Substitutions in an antibody Fv against a Hadesarchaea DUF4430 protein

A glutamate sits on a loop of the DUF4430 domain-containing protein from Hadesarchaea archaeon, a negative charge in a site that also offers tyrosines and tryptophans. The binder designed against this site is an antibody Fv, with chains VH and VL.

Target sequence: MIVAIAAAAAYQLGYTFGATEQIAGSVSICIIDIGTEENTVLKDENVKISEKTSVFKMLQRIADVEYQEYPGVGVYVTSIDNKAATESKWWIYQVNGVYPNVAADKYIVTDGDNIVWKYTSEWPTF

Starting design: VH: QVQLVQSGAEVKKPGSSVKVSCKASGYNFAYYYLNWVRQAPGQGLEWMGRVLAYYGIADYAEKFKKRVTITADKSTSTAYMELSSLRSEDTAVYYCARFFDVKTGKGYWGQGTLVTVSS VL: EIVLTQSPDFQSVTPKEKVTITCSANSAVDEMYWYQQKPDQSPKLWVHGTSNLASGVPSRFSGSGSGTDFTLTINSLEAEDAATYYCHHQRIPTATFGGGTKVEIK

Every structure and binding outcome here comes from computation, and none from experiment. Numbering is sequential along each chain and follows no antibody scheme.

The glutamate is target Glu87, and at the start VH Tyr33, VH Asn35, VH Arg50 and VL Gln90 surround it. Several VH tyrosines gather at target Trp123, while VL Ile92 lies against target Tyr76, Thr78, Ala85 and Thr86. Each variant is made from the running best, initially the starting design, and compared with it.

Q: Say whether VH R50S is predicted to hurt or help binding to the target.

A: It hurts, by a large margin. Arg50, in CDR-H2, rests against target Glu87 and forms a salt bridge with it. With serine, the complex can no longer be modelled reliably. A short, neutral side chain probably leaves the carboxylate without its countercharge. Arg50 stays.

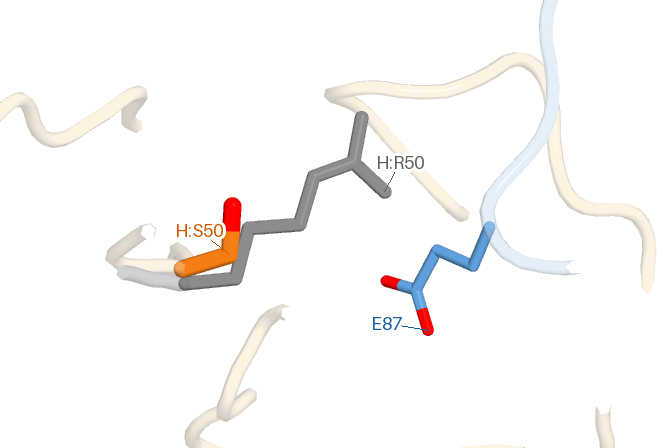
VH R50S laid onto the earlier design's pose, with the old side chain gray, the new one orange and target Glu87 blue. Here and below, any dashes link polar atoms that lie close in one sampled model; the text follows the consensus of the predictions, so the two can differ.

Q: Is predicted binding worse or better with VH Y55D and VH F100Y together?

A: Far worse. Tyr55, in CDR-H2, lies against target Tyr76 and Trp123, and Phe100, in CDR-H3, against target Ser88. The variant's placement is too uncertain to show new contacts. Putting a charge beside two aromatic rings is a plausible cost, but the added hydroxyl at position 100 could also matter. Neither substitution is kept.

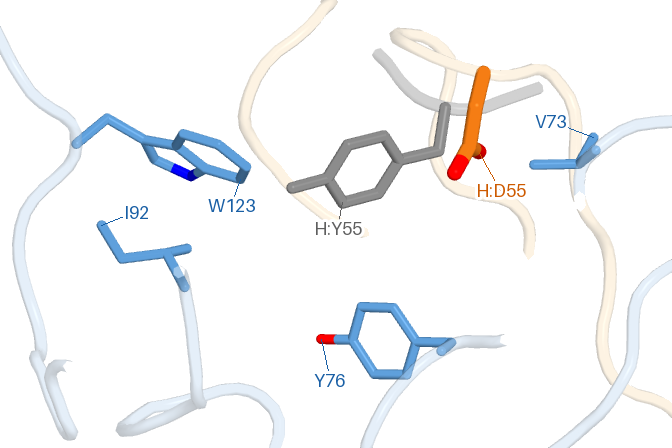
VH Y55D laid onto the earlier design's pose, near target Val73, Tyr76 and Trp123.

Q: Tell me whether VH Y31F with VH F100I leaves predicted binding better or worse than the running best.

A: Better. In CDR-H1, Phe31 keeps the tyrosine's contact with target Trp123 and adds target Phe126, but lacks its backbone hydrogen bond to Trp123. Ile100 touches target Glu87 as well as Ser88. Elsewhere, VH Val102 settles against target Ser88 and Ser121, and VL Arg91 gains a salt bridge to target Glu66, while VH Arg50 loses its packing against Glu87. The smaller isoleucine may let CDR-H3 sit closer, though the two effects cannot be separated. Both substitutions are carried forward.

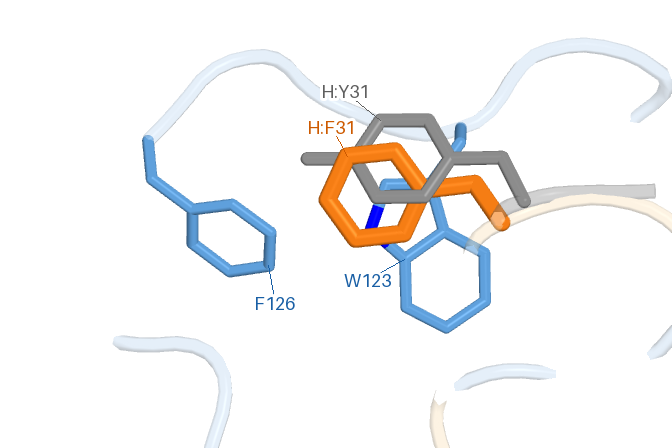
VH Y31F beside target Trp123 and Phe126.

Q: Classify predicted binding after VH A58T as increased, decreased or unchanged.

A: Essentially unchanged. This CDR-H2 position only grazes target Tyr70 with either residue, so threonine's extra bulk and hydroxyl seem to have little to act on. A salt bridge appears between VH Lys103 and target Glu122 without evident benefit. Ala58 stays.

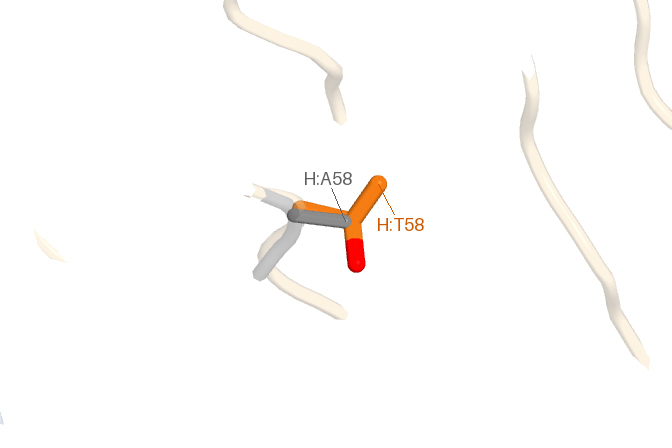
VH A58T, with no target residue close enough to be drawn.

Q: What verdict would you give VH F31W for binding the target?

A: Neutral; predicted binding is about flat. Phe31 touches target Trp123 and Phe126. Tryptophan keeps the first contact, drops the second and restores the backbone hydrogen bond to Trp123. The exchange appears roughly even, and the larger ring is not adopted.

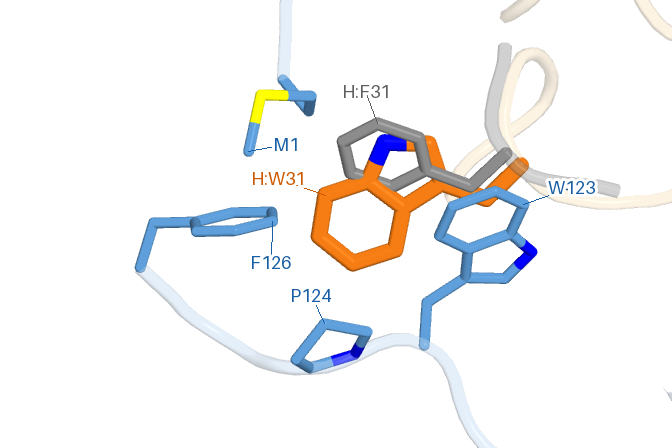
VH F31W with target Trp123, Pro124 and Phe126.

Q: Say whether VL Q90R is expected to hurt or help binding.

A: It hurts badly. Gln90, in CDR-L3, sits against target Glu87 and hydrogen bonds to its backbone. The arginine variant has no dependable binding arrangement. A positive charge near a glutamate sounds attractive, but VH Arg50 already supplies one, and another long cation may crowd the pocket. Gln90 stays.

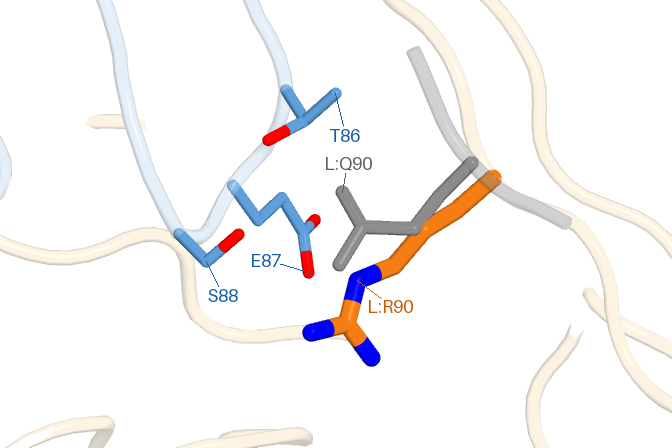
VL Q90R beside target Thr86, Glu87 and Ser88.

Q: Is modelled binding worse or better with VH Y33W?

A: Better. Both rings at this CDR-H1 position press against target Glu87, and the broader indole may cover it more fully. VH Tyr32 also gains a hydrogen bond to the backbone of target Trp123. The salt bridge from VH Lys103 to target Glu122 appears too, but it accompanies the neutral A58T as well, making it a weak explanation. Trp33 joins the running best.

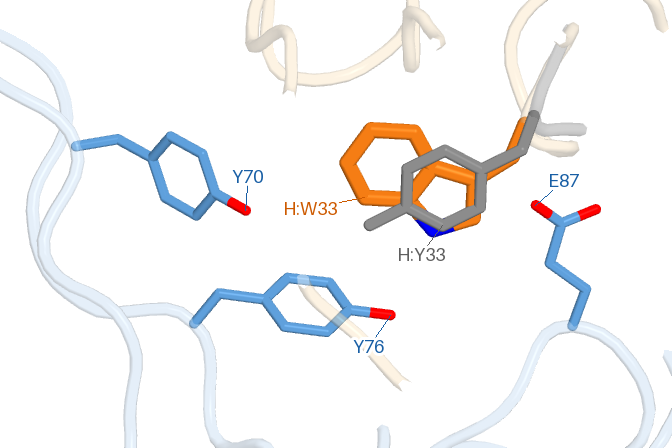
VH Y33W with target Tyr70, Tyr76 and Glu87.

Q: Tell me whether VL Y33K leaves computed binding better or worse than the running best.

A: Worse. This CDR-L1 tyrosine hydrogen bonds to target Ser88, whereas lysine finds no lasting partner. Target Glu87 loses its salt bridge with VH Arg50 and its backbone hydrogen bond with VL Gln90, and VH Val102 leaves target Ser121. New CDR-H2 contacts with target Tyr76 and Asn101 do not compensate. The rigid tyrosine may help hold the glutamate's loop in position, and it is retained.

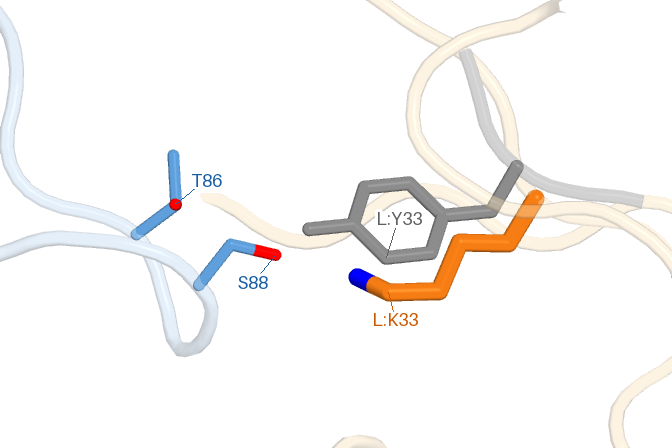
VL Y33K near target Thr86 and Ser88.

Q: Classify predicted binding after VH Y55V as increased, decreased or unchanged.

A: Decreased. Tyr55 leans on target Tyr76, while valine merely brushes target Val73. The hydrogen bond from VH Tyr32 to target Trp123 also disappears. Valine is hydrophobic but probably too short to replace the contact between the tyrosines. Tyr55 stays.

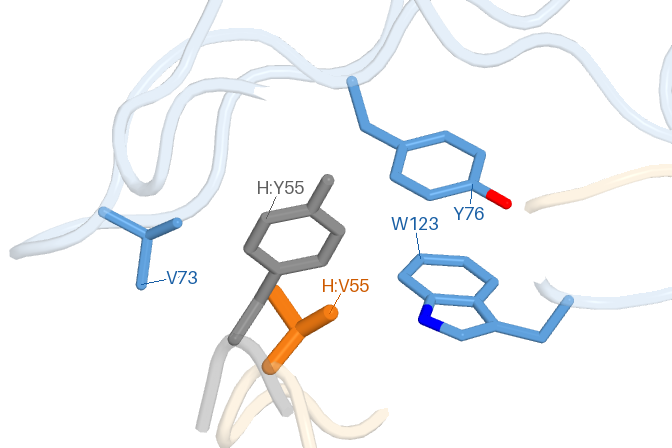
VH Y55V with target Val73, Tyr76 and Trp123.

Q: What verdict would you give VH W33G combined with VH Y55R?

A: Unfavourable; predicted binding goes down. Glycine hardly reaches target Glu87, where the indole rests. Arginine gives up the tyrosine's packing with target Tyr76 and only skims target Val73, Val102 and Trp123. VH Phe99 and Ile57 pick up contacts with Glu87 and Tyr76 respectively, but VL Ile92 loses target Thr78. Removing two rings likely loosens the fit, although the share of each is unknown. Both substitutions are dropped.

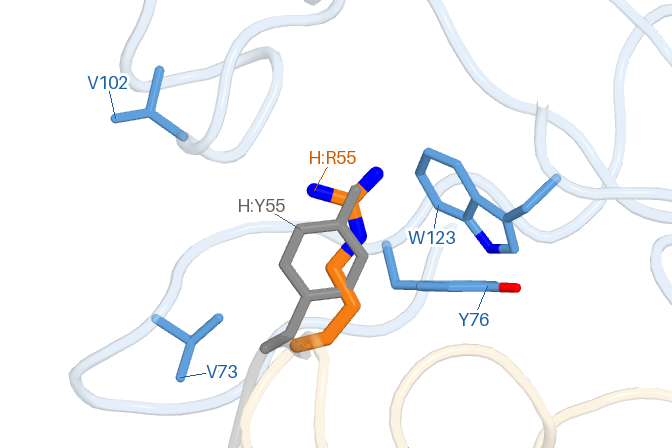
VH Y55R among target Val73, Tyr76, Val102 and Trp123.

Q: Say whether VL Q90S hurts or helps modelled binding.

A: Neither, to any clear degree. Glutamine touches target Thr86 and Glu87 and bonds to the latter's backbone. Serine still touches Glu87 and makes its own hydrogen bond to it. Neighbouring contacts shift: VH Phe99 replaces VH Trp33 against Glu87, VL Glu31 reaches Thr86, and VL Ile92 loses its backbone bond with target Ala85. A small, neutral polar residue seems acceptable where arginine is not. The running best keeps Gln90.

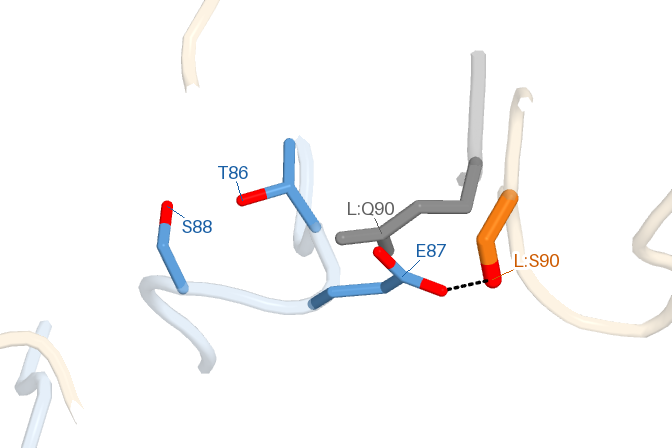
VL Q90S beside target Thr86, Glu87 and Ser88.

Q: Is predicted binding worse or better with VH F31M?

A: Neither; it is about unchanged. In the running best, Phe31 now contacts target Trp123 and Thr125. Methionine keeps only Trp123 and adds a backbone hydrogen bond to it, much as tryptophan does. This suggests that position 31 does not need a ring. Methionine is not adopted.

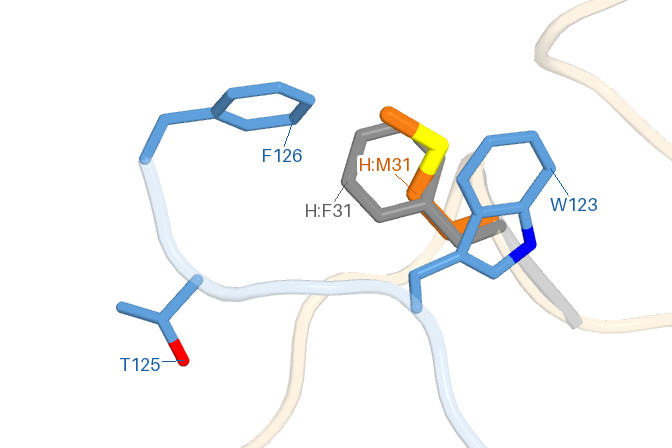
VH F31M with target Trp123, Thr125 and Phe126.

Q: Tell me whether VH Y54T leaves binding better or worse than the running best.

A: Neither; predicted binding looks about equal. Tyr54, in CDR-H2, lies against target Asn101 and Trp123, while threonine holds no consistent contact. VH Tyr32 also loses its hydrogen bond to Trp123. The contacts do not explain why these losses cost so little. Tyr54 stays.

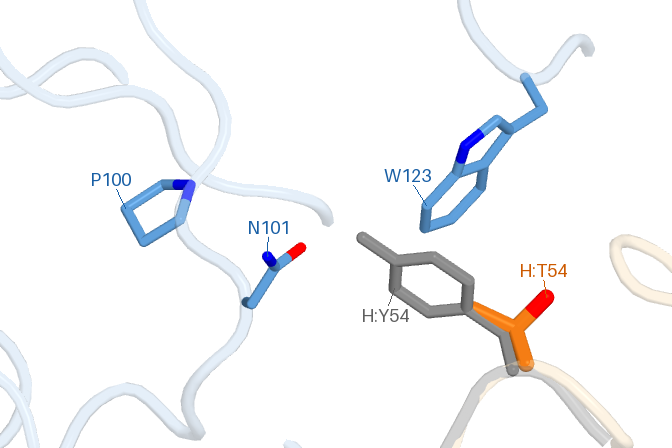
VH Y54T near target Pro100, Asn101 and Trp123.

Q: Classify computed binding after VH F31N as increased, decreased or unchanged.

A: Increased. Asparagine gives up target Thr125, stays against target Trp123 and forms the backbone hydrogen bond to it. Tryptophan and methionine make that bond without a gain, so the cause probably lies elsewhere. VH Tyr54 now hydrogen bonds to the backbone of target Tyr99 and Pro100, and VH Trp33 reaches target Tyr76. Meanwhile, VH Tyr32 loses its bond to Trp123, and VH Lys103 its salt bridge to target Glu122. A compact polar residue may let the neighbouring loops settle more favourably. Asn31 is carried forward.

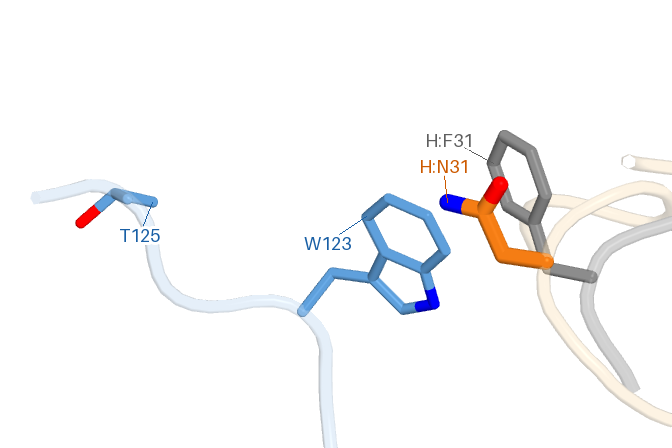
VH F31N beside target Trp123 and Thr125.

Q: What verdict would you give VH Y55V now that VH Asn31 is in place?

A: Unfavourable; predicted binding goes down sharply. Tyr55 here rests on target Tyr76 and Val102, whereas valine contacts target Trp123 instead. VH Tyr54 loses its bonds to the target backbone and VH Trp33 loses Tyr76, although the VH Lys103 salt bridge returns. The contacts gained with Asn31 are thus undone, which may explain why valine costs more than before. Tyr55 stays.

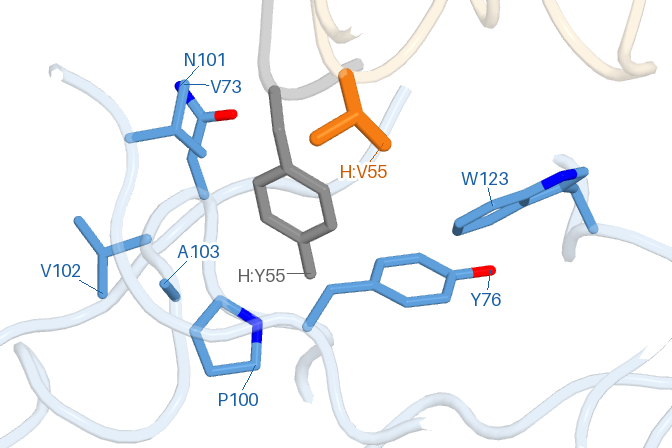
VH Y55V with target Tyr76, Pro100, Asn101, Val102 and Trp123.

The overall best is the variant that introduces Asn31. It differs from the start by VH Y31N, Y33W and F100I, with VL unchanged. Its predicted binding is far better than that of the starting design, and its interface is modelled with confidence.

Final design: VH: QVQLVQSGAEVKKPGSSVKVSCKASGYNFANYWLNWVRQAPGQGLEWMGRVLAYYGIADYAEKFKKRVTITADKSTSTAYMELSSLRSEDTAVYYCARFIDVKTGKGYWGQGTLVTVSS VL: EIVLTQSPDFQSVTPKEKVTITCSANSAVDEMYWYQQKPDQSPKLWVHGTSNLASGVPSRFSGSGSGTDFTLTINSLEAEDAATYYCHHQRIPTATFGGGTKVEIK

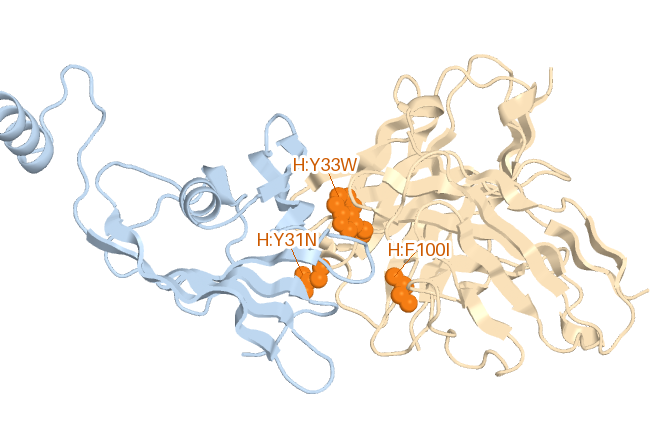
The whole final complex, with the target pale blue, the binder pale orange and the side chains that differ from the start as orange spheres.

The predictions favour a binder that encloses target Glu87 with a positive charge at VH 50, a hydrogen-bonding asparagine at VH 35, a broad ring at VH 33 and a neutral polar residue, glutamine or serine, at VL 90. Next to it, target Ser88 takes a hydrogen bond from VL Tyr33 and aliphatic packing from VH Ile100 and Val102, though the isoleucine is never tested alone.

Around target Tyr76, the predictions favour tyrosine at VH 55, with VH Ile57 and VL Ile92 adding hydrophobic contacts that no variant tests directly. Beside target Trp123, asparagine at VH 31 does better than the bulkier hydrophobic residues, and in its presence VH Tyr54 bonds to the target backbone.

The changes to avoid, on these predictions, are removing the charge at VH 50, putting arginine at VL 90 or lysine at VL 33, and shrinking VH Tyr55 to valine. Charged residues at VH 55 and glycine at VH 33 are also suspect, though they appear only in paired substitutions.